Researcher: The target is the HIT domain-containing protein from Mycolicibacterium madagascariense: MVVKTDLVAAFFPKEPATLGHTLVVPLKHIPDIWSVDDEYAAALMAVTREVAGAVRSAFEPEGLNIIQSNGEAATQTVDHLHVHVVPRWSGDDIGPIWPSGSSIDDASLDSALARLRATMAGAR

The starting nanobody is: QVQLVESGGGLVQAGGSLRLSCAASGSSSYYVLMGWYRQAPGKQRELVAAIFLGISTEYADSVKGRFTLSRDNAKNTVYLQMNSLKPEDTAVYYCNVDTASEYWGQGTQVTVSS

A model of the two together, with the target as the first chain:
């Protein structure tokens, strides 16, 4: 175990993607980002930041990803919220995570912004 | 609330084996952390083995290769198979479960005679 608080634990996965790959999880069953409350969300981010700092100092990666996946389309396979701290090096086995370009036109983007702002206002 | 039922401790000769079990029951059926700690007289409680999310298992260096932690998700039960037991494994073994709150078993005595 890398660290354990009252709310959060951090540990190594059985099959790490890179050296120093660490998982950060809530100690209460929370399946995804839509189920997390403010207390656990804050605790998760604080421990994730601490672990990321420790990973940077210990392994000196060239970069680092923080990845949290929700749903099968985002490759979630465990029904519990888990945050990946993934140290990165040029030529590592993960490769690129972004597409080389965007196929979404400006009108769709303007419509999407308006729709999201309306949803955010209704939720508040 | 979580209830823990431990069993399987006892007296055994060096080189022998024991299997501890801990059954968890209560309002939650999804246990993030389940495992075993031990405490010898005059010593601090130390981790023996833990299983995270049923997918990642950690062992103390002193028990690696001799002890095996497994979990039956249908029964919410963890098992500690202890092989090649040594006198230094003599301790009270505590089941530990963490799910929003931390729970401890009452402990089971393991005594390894030379």
């Amino acid at each position: 175990m890398v660290v354990k608080t009252d709310l959060v634990a951090a540990f190594f996965p059985k099959e790490p993607a890179t050296l120093g790959h660490t998982l950060v999880v809530p100690l209460k069953h929370i399946p995804d980002i839509w189920s997390v409350d403010d207390e656990y969300a804050a605790a998760l981010m604080a421990v994730t930041r601490e672990v990321a700092g420790a990973v940077r100092s210990a392994f000196e990666p060239e970069g680092l990803n923080i990845i949290q996946s929700n749903g099968e389309a985002a490759t979630q396979t465990v029904d519990h919220l888990h945050v990946h701290v993934v140290p990165r090096w040029s030529g590592d086995d993960i490769g690129p995570i972004w597409p080389s370009g965007s196929s979404i036109d400006d009108a769709s983007l303007d419509s999407a912004l308006a729709r999201l702002r309306a949803t955010m206002a209704g939720a508040r | 609330q979580v209830q823990l039922v431990e069993s399987g401790g006892g007296l055994v000769q060096a080189g022998g084996s024991l299997r501890l079990s801990c059954a968890a029951s209560g309002s939650s059926s999804y246990y993030v952390l389940m495992g075993w700690y031990r405490q010898a007289p005059g010593k601090q409680r130390e981790l023996v083995a833990a299983i995270f999310l049923g997918i990642s298992t950690e062992y103390a260096d002193s028990v690696k290769g001799r002890f095996t932690l497994s979990r039956d998700n249908a029964k919410n039960t963890v098992y500690l198979q202890m092989n090649s037991l040594k006198p230094e494994d003599t301790a009270v073994y505590y089941c530990n479960v963490d799910t929003a709150s931390e729970y401890w078993g009452q402990g089971t005595q393991v005594t390894v005679s030379s």

Modeller: However plausible they seem, the structures and binding effects discussed here are predictions, not measurements.

Researcher: With each chain numbered sequentially, the first trial makes F52M and L53F in the binder's CDR2. What happens?

Modeller: It ranks worse than the starting design, which remains the reference. Binder Phe52 rests against target Met1 and Phe11, whereas Met52 reaches only Phe11. Position 53 meets target His80 either way. Contacts also shift elsewhere, so the lost Met1 packing is only one possible cause.

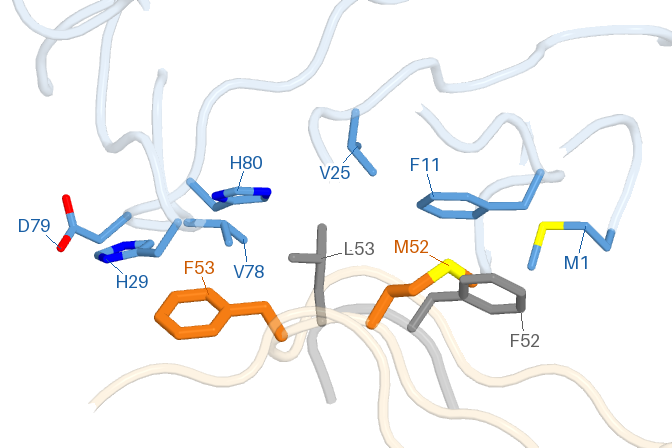
L53F and F52M near target Met1, Phe11 and His80, with old side chains gray, new ones orange and target residues blue. Only one of the repeated predictions is pictured each time, with dashes for its possible hydrogen bonds; some don't hold up in repeat predictions, and the text doesn't count them.

Researcher: What about F52L with D98I and T99R in CDR3?

Modeller: Predicted binding is weaker, and no reliable pose emerges. Isoleucine cannot reproduce binder Asp98's salt bridge to target Lys4, which may contribute.

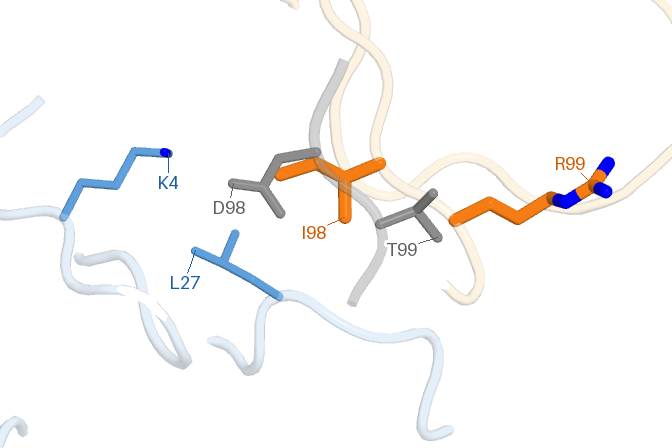
D98I and T99R beside target Lys4 and Leu27.

Researcher: And S56W, E58M and T99V?

Modeller: That ranks far worse, with the binder's placement uncertain. Its Ser56 and Glu58 originally hydrogen-bond to the backbone of target Phe12 and Met1, respectively. Large hydrophobic replacements probably sacrifice those bonds.

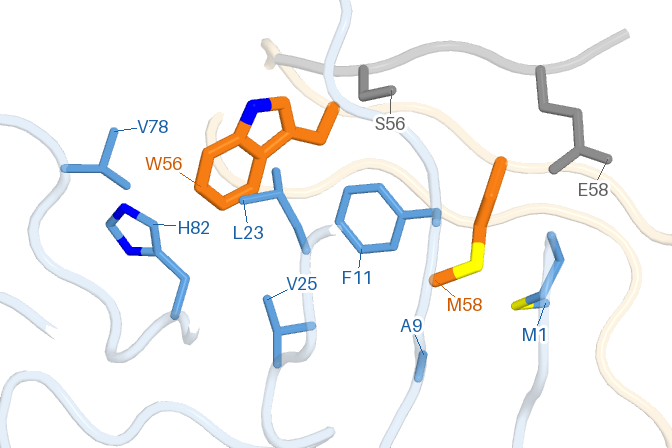
S56W and E58M near target Met1, Phe11 and Leu23.

Researcher: How does V32L in CDR1 fare with S56T and T99I?

Modeller: It is predicted to bind far worse. Binder Val32 lies against target Leu27, and Ser56 against target Phe11. Extra bulk might crowd these sites, but there is no dependable structure to check.

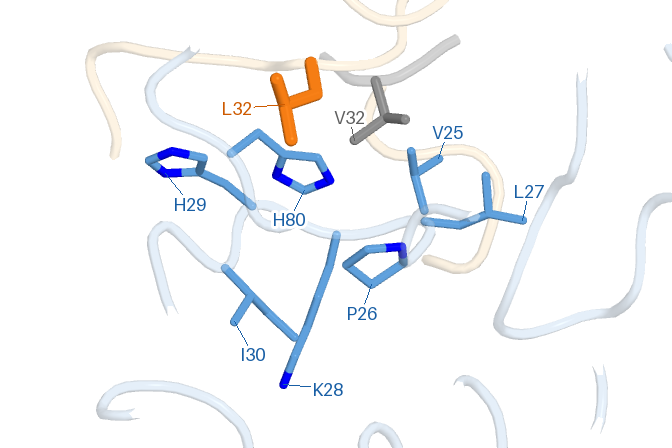
V32L near target Leu27, Lys28 and His29.

Researcher: What do Y30E and V32R do?

Modeller: They are computed to be strongly unfavorable, leaving the pose unresolved. Binder Tyr30 normally leans on target His29 and His80, and Val32 on target Leu27. Charged side chains may suit that packing poorly.

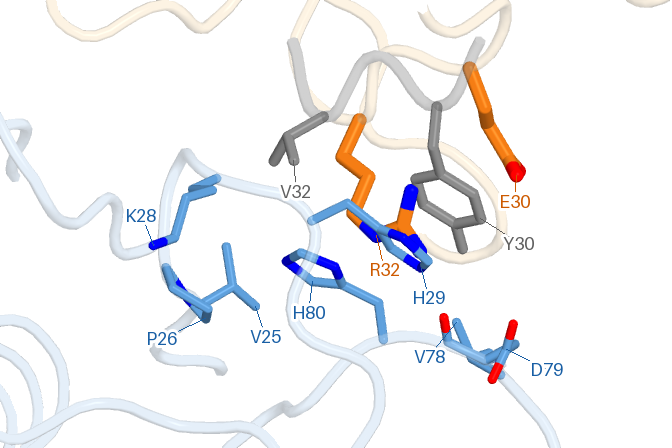
V32R and Y30E, laid onto the reference pose, near target Val25, His29 and His80.

Researcher: And Y30N with T99L?

Modeller: Predicted binding is much weaker, without a settled pose. Asparagine lacks the ring that meets the target histidines, while binder Thr99 only grazes target Leu27. The two effects cannot be separated.

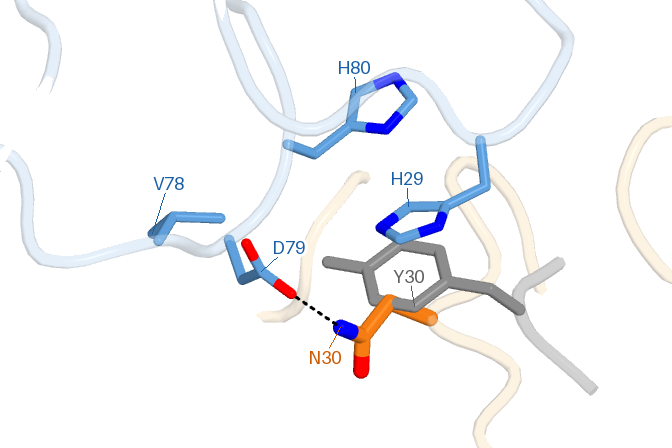
Y30N beside target His29 and His80.

Researcher: What about Y30S with L33M?

Modeller: The pair ranks worse. It removes the same ring and replaces binder Leu33, which sits against target Lys4. With the placement uncertain, the cause stays open.

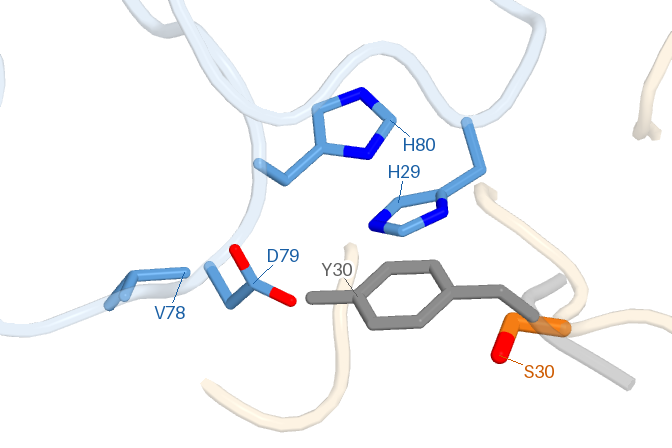
Y30S near target His29, Asp79 and His80.

Researcher: How about V32R, F52W and S56T?

Modeller: This variant is predicted to bind much worse and has no trustworthy pose. Charge near target Leu27 or added bulk around target Phe11 could disrupt the hydrophobic fit.

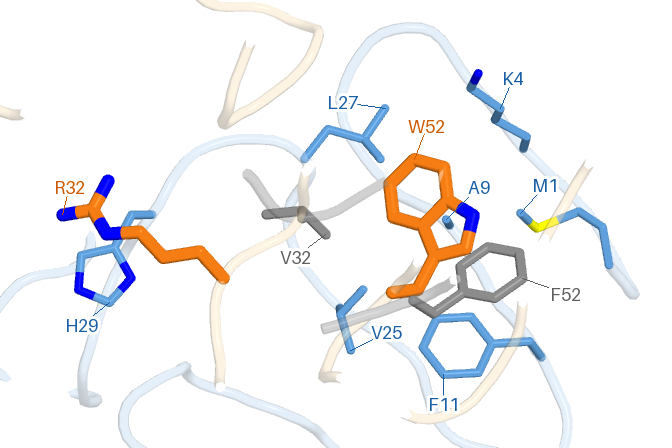
F52W and V32R near target Met1, Phe11 and Leu27.

Researcher: And V32A, F52N and S56V?

Modeller: They rank far worse, again with no clear pose. Smaller side chains at binder positions 32 and 52 probably cover less hydrophobic surface, and valine lacks serine's hydrogen-bonding hydroxyl.

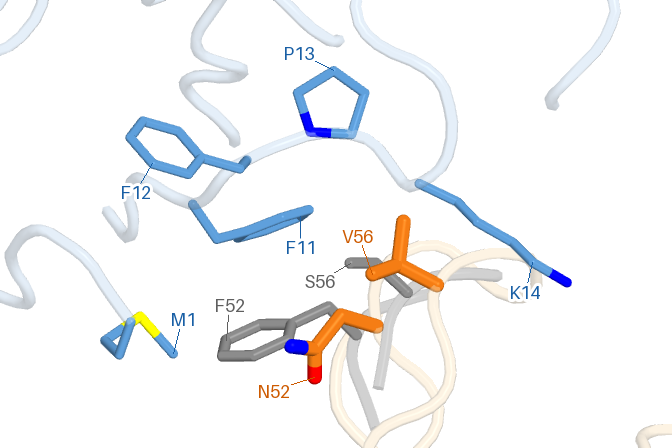
S56V and F52N near target Met1, Phe11 and Phe12.

Researcher: What follows from F52W, I55V and E58N?

Modeller: The combination is computed to be highly unfavorable. Binder Ile55 only brushes target Lys14 and Val78, so crowding by tryptophan or a disturbed bond to target Met1 seems likelier, though the geometry is unreliable.

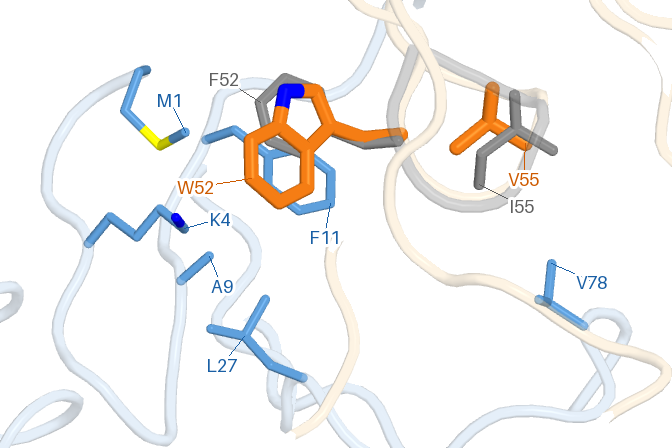
F52W and I55V near target Met1, Phe11 and Val78.

Researcher: What about V32P, F52I and, in CDR3, E102D?

Modeller: Predicted binding is weaker. Binder Pro32 broadens its packing and Ile52 keeps its partners, but Asp102 loses the salt bridge to target Lys4, perhaps through shorter reach. Binder Ala100 also loses its backbone hydrogen bond with target Leu27.

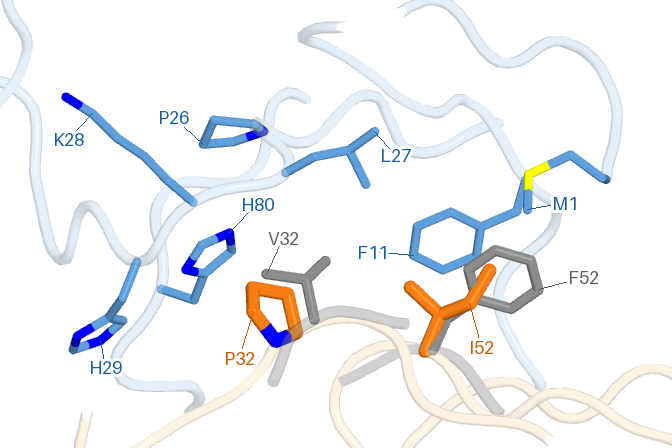
V32P and F52I near target Met1, Phe11, Leu27 and His80.

Researcher: And V32I, L33G and A100G?

Modeller: The trial ranks about level, so the reference stands. Binder Ile32 additionally reaches target Lys28 and His80, and Ile55 gains a backbone bond with target Lys14. However, the glycines give up contacts and binder Glu102 loses its salt bridge, plausibly cancelling the gains.

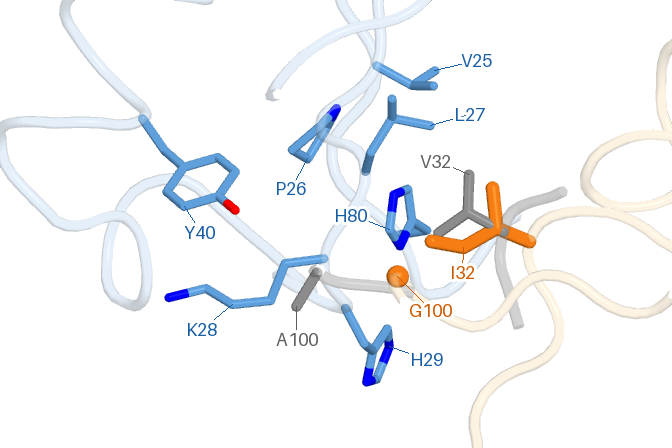
V32I and A100G near target Leu27, Lys28 and His80.

Researcher: How do S56R and E58R fare?

Modeller: They rank far worse, with no convincing placement. Long, positive side chains probably cannot preserve the close hydrogen bonds to the target backbone at Phe12 and Met1.

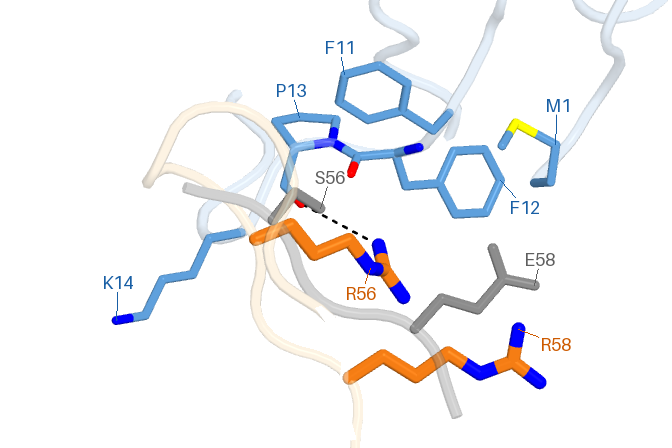
S56R and E58R near target Met1, Phe12 and Lys14.

Researcher: What about G54D and S56G in CDR2?

Modeller: The pair is predicted to bind better and becomes the reference. Binder position 54, previously without a stable contact, makes a backbone hydrogen bond to target Lys14, and Ile55 bonds backbone to backbone with that lysine. Gly56 gives up serine's contacts but may let the loop settle closer.

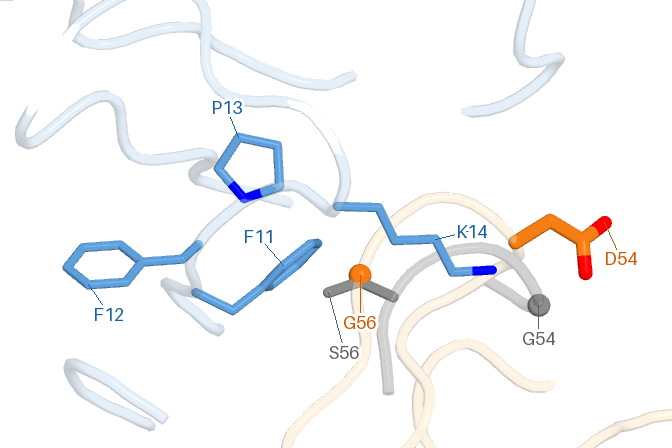
S56G and G54D beside target Phe11, Phe12 and Lys14.

Researcher: From there, what do D98T and T99R do?

Modeller: They are computed to be unfavorable and are dropped. Binder Thr98 still meets target Leu27 but loses the salt bridge to Lys4, a possible cost here. Arg99, like threonine before it, merely skims Leu27.

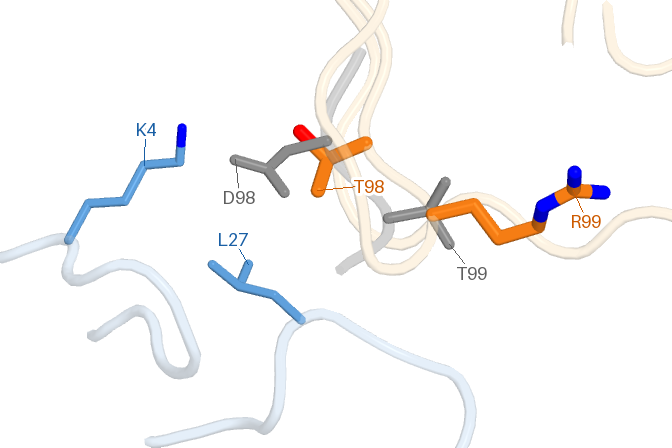
D98T and T99R beside target Lys4 and Leu27.

Researcher: And Y30G, L33I and E58D?

Modeller: Predicted binding is stronger, and all three carry forward. Binder Ile33 keeps target Lys4 and adds Leu27, while Leu53 gains target Val25. Asp58 retains the bond to target Met1's backbone without the packing. The new hydrophobic contacts may outweigh losing Tyr30's histidine contacts.

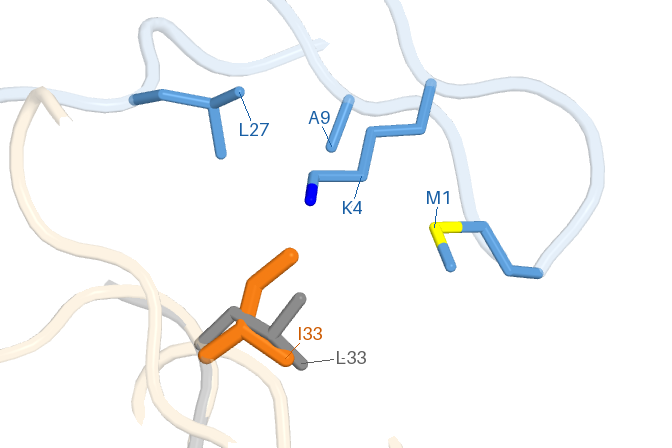
L33I near target Lys4 and Leu27.

Researcher: What about F52T with A100D?

Modeller: That ranks worse. Binder Thr52 touches target Phe11 but no longer Met1, and Asp100 loses the backbone bond with target Leu27. Either loss could matter.

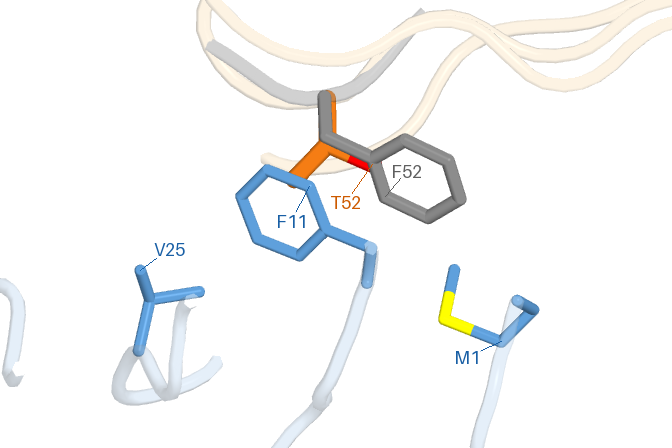
F52T near target Met1, Phe11 and Val25.

Researcher: How does T57M in CDR2 fare with D98T and T99R?

Modeller: It is computed to be favorable, giving a new reference. Binder Met57 lies against target Lys14, as threonine did, and Arg99 remains peripheral. Thr98 keeps its packing on target Leu27 and this time replaces the Lys4 salt bridge with a hydrogen bond. Both position 57 and the background differ from the pair's earlier trial, so methionine alone cannot take the credit.

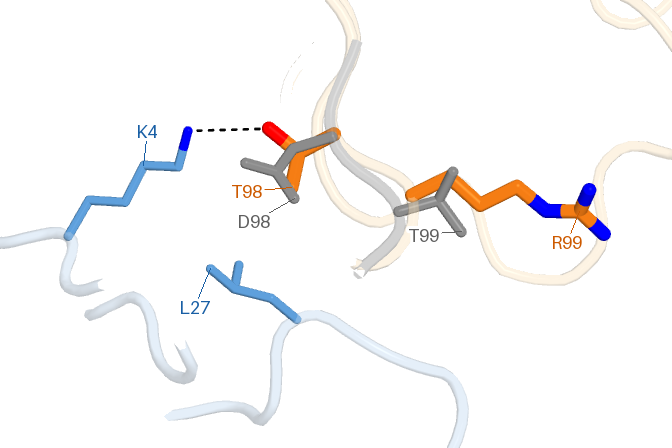
D98T and T99R with target Lys4 and Leu27.

Researcher: And F52L, T98I and A100D?

Modeller: The variant is predicted to bind worse. Binder Leu52 keeps target Met1 and Phe11, but Ile98 loses the hydrogen bond to target Lys4, and Asp100 the one to target Leu27. Those polar losses are the likely cost.

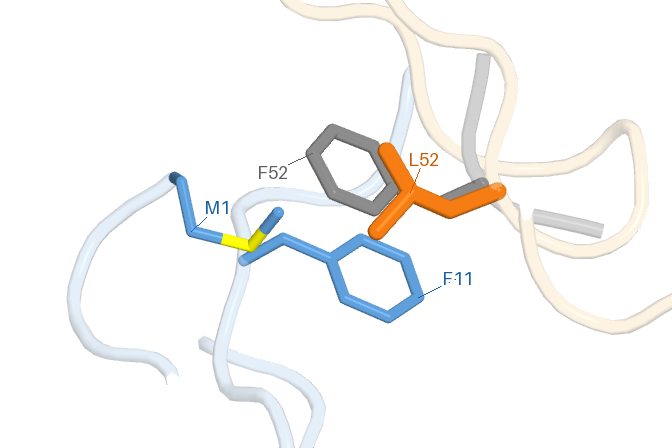
F52L beside target Met1 and Phe11.

Researcher: Which design is best overall?

Modeller: The one carrying Y30G, L33I, G54D, S56G, T57M, E58D, D98T and T99R. It ranks far better than the start, with a confidently predicted interface: QVQLVESGGGLVQAGGSLRLSCAASGSSSGYVIMGWYRQAPGKQRELVAAIFLDIGMDYADSVKGRFTLSRDNAKNTVYLQMNSLKPEDTAVYYCNVTRASEYWGQGTQVTVSS

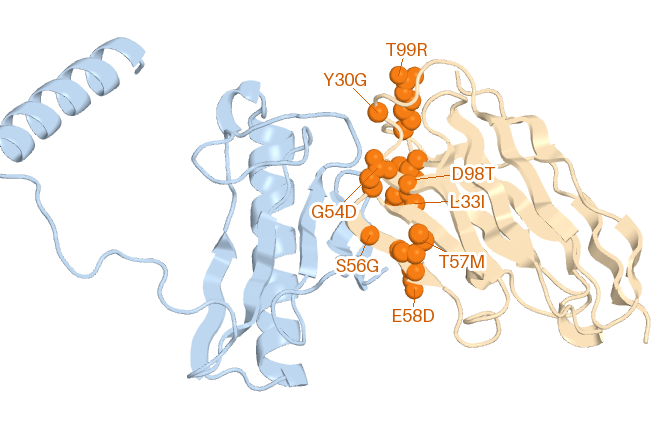
The final complex, with the target pale blue, the binder pale orange and side chains that differ from the start as orange spheres.

Researcher: What does this target want from a binder?

Modeller: The predictions favor hydrophobic packing framed by backbone hydrogen bonds. Medium aliphatic side chains, binder Val32 and Ile33, cover target Leu27. Aromatic Phe52 spans target Met1 and Phe11, Leu53 meets target His80, and Ile55 nestles against target Phe11, Leu23 and Val78.

Target Lys14 takes backbone bonds from binder Asp54 and Ile55, with flexible Gly56 alongside and Met57 packing against it. Target Met1's backbone suits an acidic binder residue at 58, and target Leu27's backbone pairs with small Ala100. Target Lys4 favors a long carboxylate at binder position 102 and a polar partner at 98.

The predictions argue against replacing binder Phe52, enlarging position 56, shortening Glu102, or placing arginine at 32, isoleucine at 98 or aspartate at 100. Every trial combines substitutions, so these individual preferences remain inferences.